The target is a DUF2188 domain-containing protein from a Patescibacteria bacterium.

Target sequence: MKKRRINLKNTPKVKEYNRALRIGSKIQHVVQHNGAWAVKRSGASKATGVYNKQDRAINKAIKIAKNYGTSVIVHGRDGKIRDIKRP

Starting nanobody, numbered sequentially along its chain: QVQLVESGGGVVQAGGSLRLSCAASGSDSFPINMAWYRQAPGNVRRLVAAINILRNTINYEDSVRGRFTISRDNAENTVSLQMNSLKPEDTAIYYCNVVFINQRTLKPYSSWGQGTQVTVSS

The two are predicted to dock like this:
Amino acid sequence: MKKRRINLKNTPKVKEYNRALRIGSKIQHVVQHNGAWAVKRSGASKATGVYNKQDRAINKAIKIAKNYGTSVIVHGRDGKIRDIKRP
Amino acid sequence: QVQLVESGGGVVQAGGSLRLSCAASGSDSFPINMAWYRQAPGNVRRLVAAINILRNTINYEDSVRGRFTISRDNAENTVSLQMNSLKPEDTAIYYCNVVFINQRTLKPYSSWGQGTQVTVSS
């Protein structure tokens, strides 16, 4: 027997859109910082840590992103996005 | 901030196809999520399809799975929706939504297109 049902909720998909933005705010960035490499969450004014080598910054960012279920964006020295790590 | 322009809407008979396109114009922002939503008269706006660029995953609403294909072209500034086997219940205004990272502030933000009408006649 086929049951007729409208599966769409009356609640707007605005909630999913807002969740995507909240998850986006937990992205970890690896950015150049005065000859070193900083790990920063999206939109944060302060770095979580600063490292002499990019690989160490990337490894730290990966650990944090894994804990939050998010990703790492690696920026080049020119500020352009060079890589995305998906732990 | 980035402006989004949809195109490709129109009137088509049931069983037909349309391809929607959404172009983002000039900014130093990087997309992290690209999506199509639709809103039928008297209803709320609902997700149709999304590309999560950070997770490299694609999601579809159940009613369009197998008929619609969301894609992102190599230029990174355009998201498209190929709509095949169209049905009258697909009639709606289709909206493009993109979530960006501002490259200077690293803060996420989003933009919405103005919408493009898709009408499927029986």

All structures and binding effects here are model predictions, and experiments might show something different.

## Mutant 1: L106->N

We begin in the binder's CDR3, where L106 packs on target H29 and makes backbone hydrogen bonds to S42 and G43. Introduced into the parent, our best design so far, L106->N produces a predicted loss in binding. The model finds no reliable pose. Asparagine is similar in size but polar, so the site probably needs a nonpolar side chain.

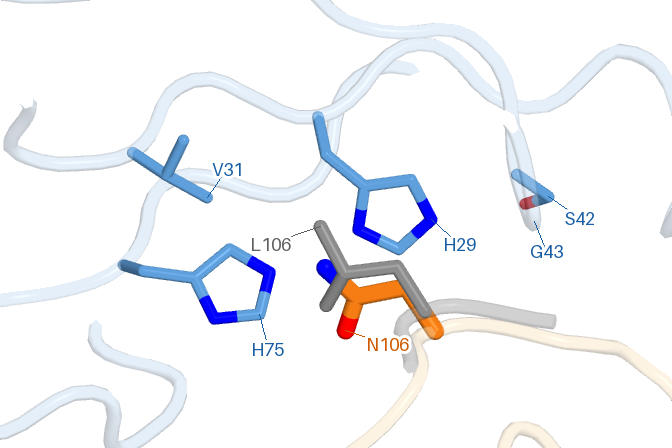
L106->N beside target H29, S42 and G43, with the old side chain gray, the new one orange and target residues blue. Dashes in these pictures mark polar contacts in a single prediction; only those that persist from model to model count as bonds in the text.

## Mutant 2: I32->F

In CDR1, I32 rests against target I27. On this prediction, I32->F would make binding about the same. The ring lies on target G24 instead, and binder V44 picks up target T11. The contacts seem to trade evenly, and we keep the parent.

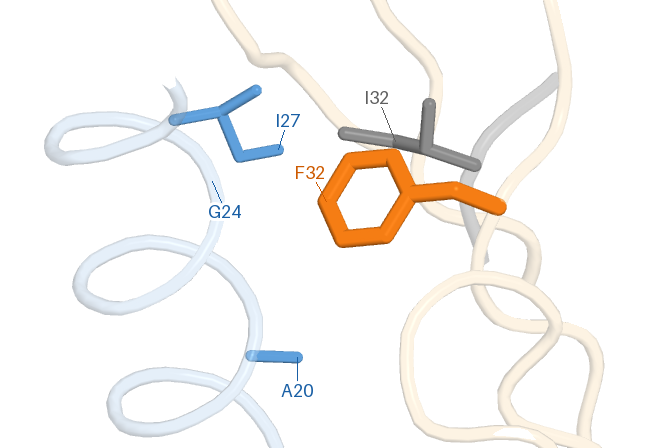
I32->F near target G24 and I27.

## Mutant 3: L54->F and Q103->E

CDR2's L54 packs on target I27, S71 and I73, while its backbone hydrogen-bonds to S71 and R86. CDR3's Q103 only grazes target G79, K80 and I81. Against the target, this pair makes for a worse predicted binder. No dependable pose emerges, and we cannot yet separate the added bulk from the added charge.

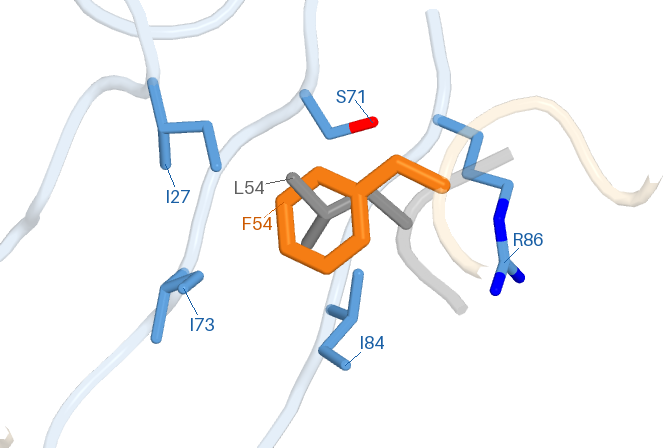
L54->F among target I27, S71 and I73.

## Mutant 4: L54->F and S110->T

The same CDR2 substitution now comes with one at CDR3's S110, which touches and hydrogen-bonds to target Y17. After both, the predicted affinity is lower, and placement is again uncertain. Threonine keeps the hydroxyl, so suspicion falls on the recurring phenylalanine.

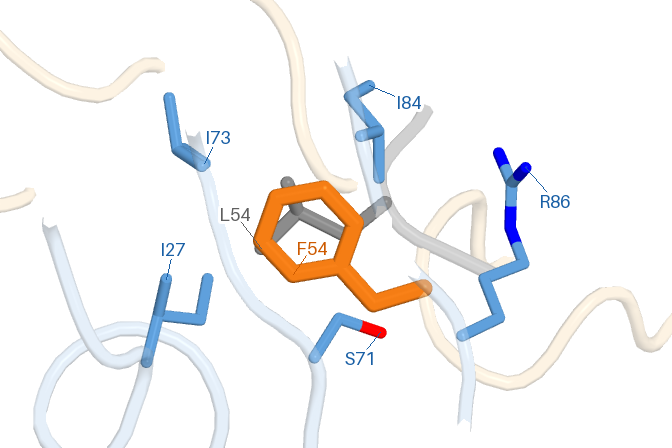
L54->F with target I27, I73 and R86.

## Mutant 5: F30->Y and L106->Q

CDR1's F30 lies on target I81 and I84, and L106 lies on target H29. Introduced into the parent, these substitutions produce a modelled loss in binding, with no settled pose. Both put polar groups into packing sites, and either could be responsible.

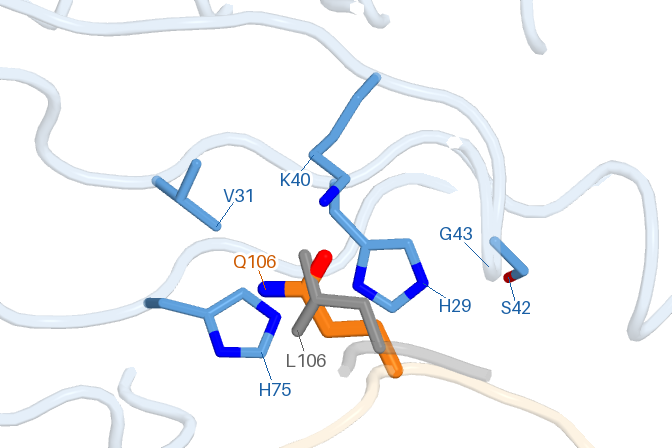
L106->Q near target H29, V31 and K40.

## Mutant 6: L54->F

Now we change only the leucine that sits against target I27, S71 and I73. On this prediction, L54->F would make binding weaker. The model cannot place the binder with confidence, so this substitution could by itself explain mutants 3 and 4. A rigid ring probably fits poorly where a branched leucine nestles.

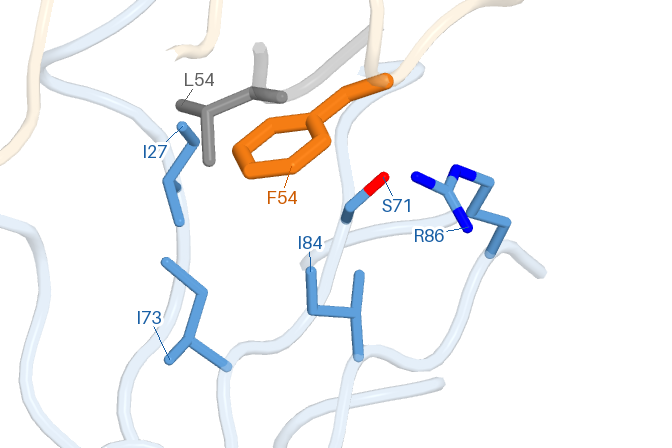
L54->F beside target S71, I73 and I84.

## Mutant 7: N56->G

N56, also in CDR2, leans on target R86. Against the target, N56->G makes for an essentially unchanged binder in the model. Glycine hardly reaches R86, while framework W112 gains target I6. The asparagine side chain appears dispensable, but the parent stays.

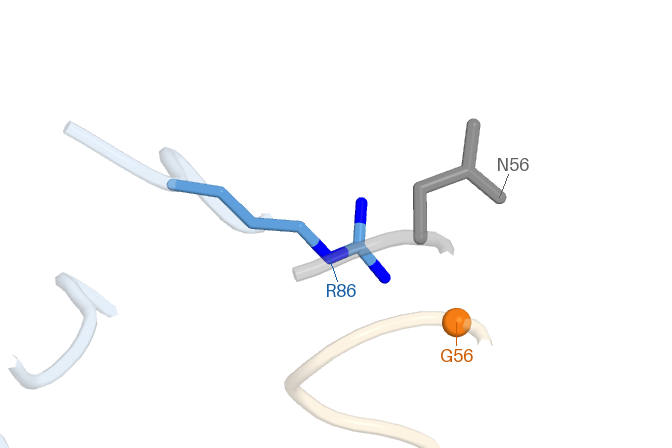
N56->G next to target R86.

## Mutant 8: L54->Y and N56->Q

Here we alter both L54, on the target's I27 and I73 patch, and N56, on target R86. After these substitutions, the computed affinity is lower. There is no trustworthy pose. Tyrosine plausibly shares phenylalanine's shape problem, though glutamine's part is unresolved.

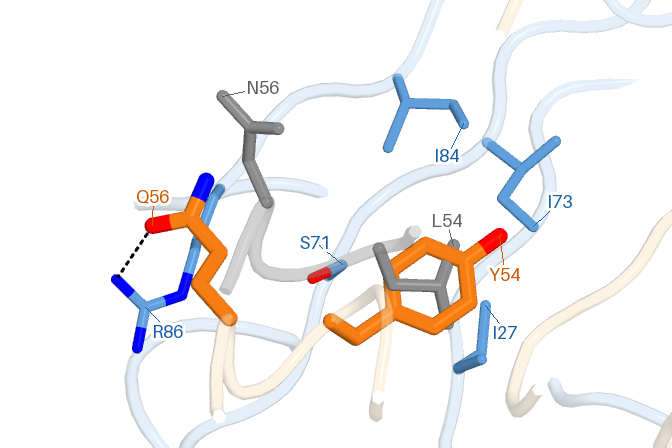
L54->Y and N56->Q with target I27, I73 and R86.

## Mutant 9: L106->F and P108->K

Back in CDR3, L106 contacts target H29, and P108 lies along target G24 and S25. Introduced into the parent, the pair produces a predicted loss in binding. The pose is left uncertain. The ring may crowd its site, or lysine may be unwelcome on a target already rich in positive charge.

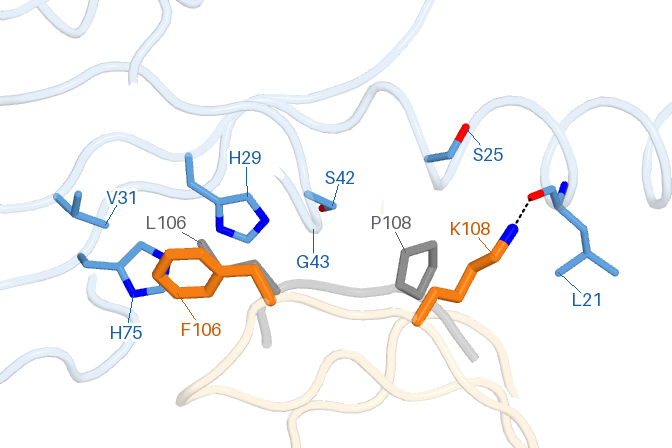
L106->F and P108->K near target S25, H29 and S42.

## Mutant 10: I32->V and N97->R

I32 touches target I27, and CDR3's N97 touches Y17 on the target's helix. On this prediction, the two substitutions would make binding weaker. No convincing pose remains. Valine removes just one carbon, so the long, charged arginine is the likelier cause, although neither is tested alone.

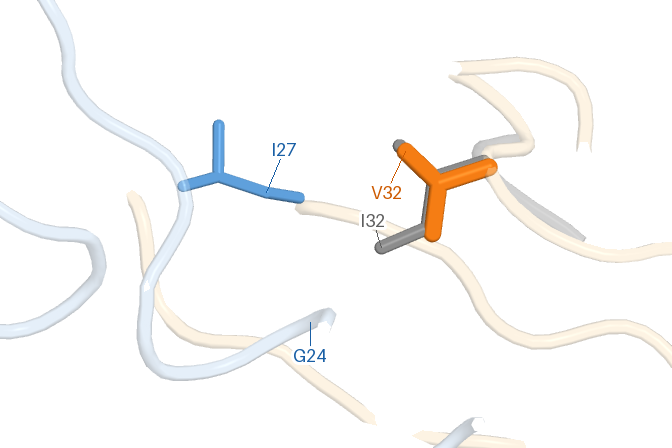
I32->V near target G24 and I27.

## Mutant 11: N33->A and Q103->E

CDR1's N33 has no steady partner, and Q103 just brushes target G79 to I81. Against the target, this pair makes for a better predicted binder, and it becomes the parent.

The binder shifts. A33 packs on target Y17 and L21, while E103 packs on target I81 and hydrogen-bonds to its backbone. Binder A35 and Y37 gain Y17, and R45 gains target L8, as P108 leaves S25 and S110 leaves Y17. A small nonpolar residue may let the helix approach, and an acid may suit the basic surroundings, but we cannot divide the credit.

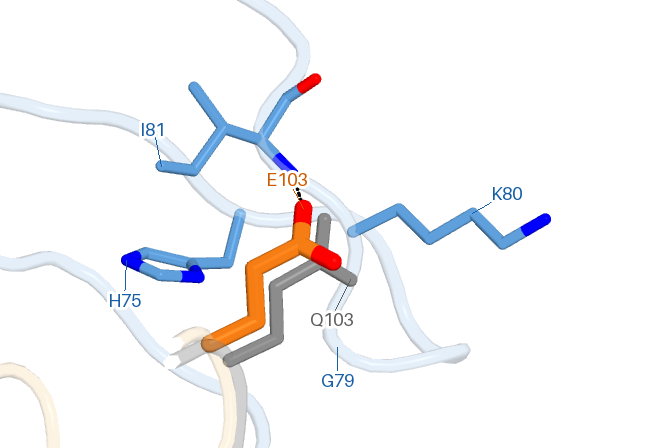
Q103->E beside target G79, K80 and I81.

## Mutant 12: P108->E

In this new parent, P108 has no lasting target contact. After P108->E, the predicted affinity is higher, and we carry it forward.

Glutamate hydrogen-bonds to the backbone of target G24 and packs on S42. The pose moves again, with binder R45 releasing target L8 and K107 releasing G43. The likely gain is a carboxylate that accepts a hydrogen bond proline's side chain cannot, while complementing the target's overall charge.

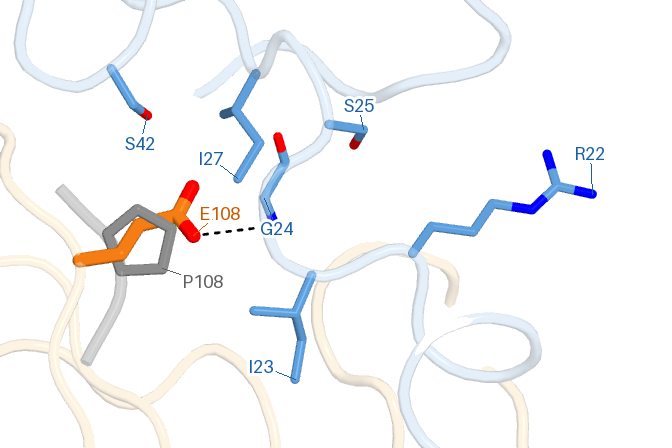
P108->E near target G24 and S42.

## Mutant 13: A50->I and N56->Q

In CDR2, A50 now touches target Y17, and N56 still touches R86. Introduced into the parent, these substitutions produce a predicted gain in binding, and both stay.

I50 packs on target I23, and Q56 keeps R86. As the binder resettles, N52 also reaches I23, Y37 reaches target V14, and R45 hydrogen-bonds to target K9's backbone. Hydrogen bonds from binder I53, L54 and R55 to target R86, S71 and T70, respectively, are lost. Hydrophobic burial around I23 may outweigh them, though the two substitutions share the result.

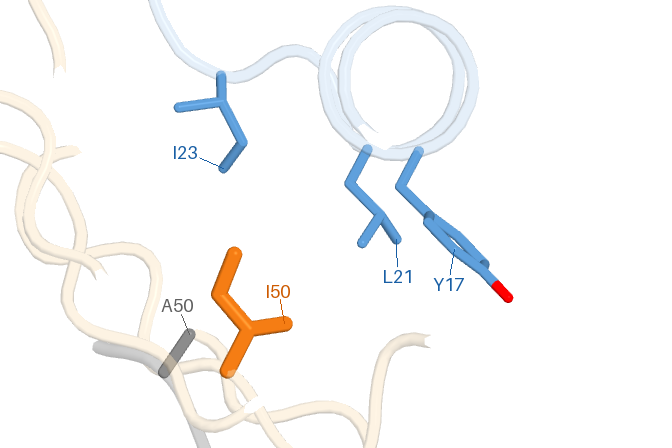
A50->I with target Y17, L21 and I23.

## Mutant 14: F30->I and L106->F

F30 covers target I81 and I84. L106 now packs on target H29, V31 and K40, with a backbone bond to G43. On this prediction, the pair would make binding far weaker. The model loses any reliable pose. Both residues remain hydrophobic, which suggests that shape matters at one or both sites.

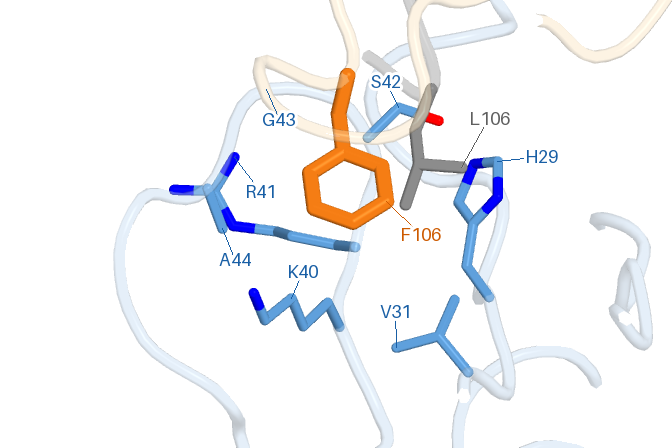
L106->F among target H29, V31 and K40.

## Mutant 15: L54->N

L54 now sits among target I27, S71, I73 and I84, its backbone bonded to R86. Against the target, L54->N makes for a far worse predicted binder, with no credible pose. An amide probably gives up water here without finding enough polar partners. Given the aromatic mutants, this site seems to select both shape and hydrophobicity.

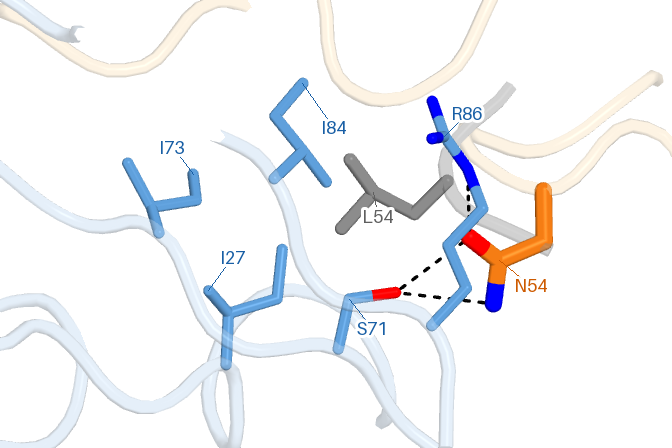
L54->N among target I27, I73 and I84.

## Mutant 16: L106->F and K107->R

L106 lies on target H29, V31 and K40, while its neighbor K107 skims target G43. After these substitutions, the predicted affinity is much lower.

F106 keeps H29, V31 and the G43 bond but exchanges K40 for H75, and R107 packs on G43. The pose shifts, pulling binder Y37 off target V14 and Y17 and breaking R45's bond to K9. The ring may fit locally at the expense of distant contacts, though arginine could contribute.

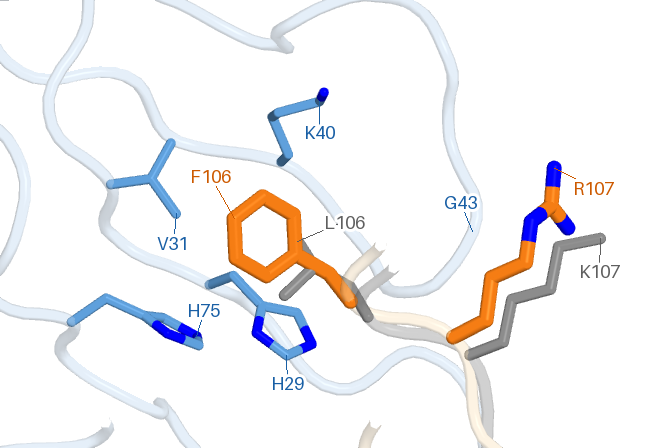
L106->F and K107->R near target H29, G43 and H75.

## What this target wants

The best design is mutant 13, carrying N33->A, A50->I, N56->Q, Q103->E and P108->E. It is predicted to bind far better than the start, with a confidently modelled interface.

Final sequence: QVQLVESGGGVVQAGGSLRLSCAASGSDSFPIAMAWYRQAPGNVRRLVAIINILRQTINYEDSVRGRFTISRDNAENTVSLQMNSLKPEDTAIYYCNVVFINERTLKEYSSWGQGTQVTVSS

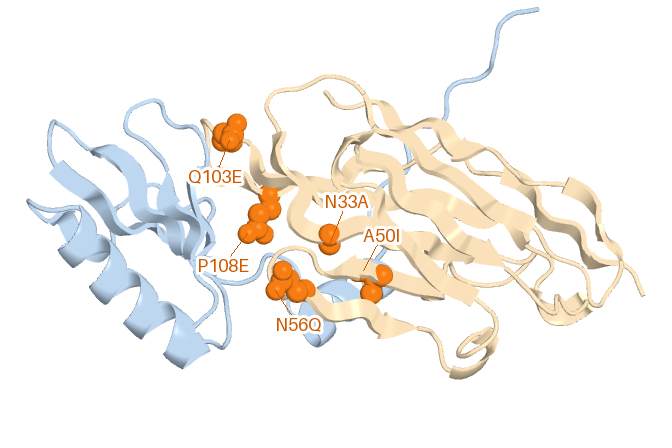
The final complex, with the target pale blue, the binder pale orange and the substituted side chains as orange spheres.

The predictions favor leucine at binder position 54, against target I27, I73 and I84, and at 106, against H29, V31 and K40. They favor keeping F30 on target I81 and I84, although it is only ever changed alongside L106. Around target I23 they favor nonpolar packing from A33, I50 and V99, while framework Y37, L47 and W112 cover the helix at V14 and Y17.

They also favor well-placed acids. Binder E108 ends up hydrogen-bonded to target S42, E103 bonds to the I81 backbone, and D28 forms a salt bridge with K80. Positions 32 and 56 look more tolerant.

What they disfavor is an aromatic or amide side chain at 54 or 106. Added positive charge at 97 or 108 also looks risky, though that evidence comes only from paired substitutions.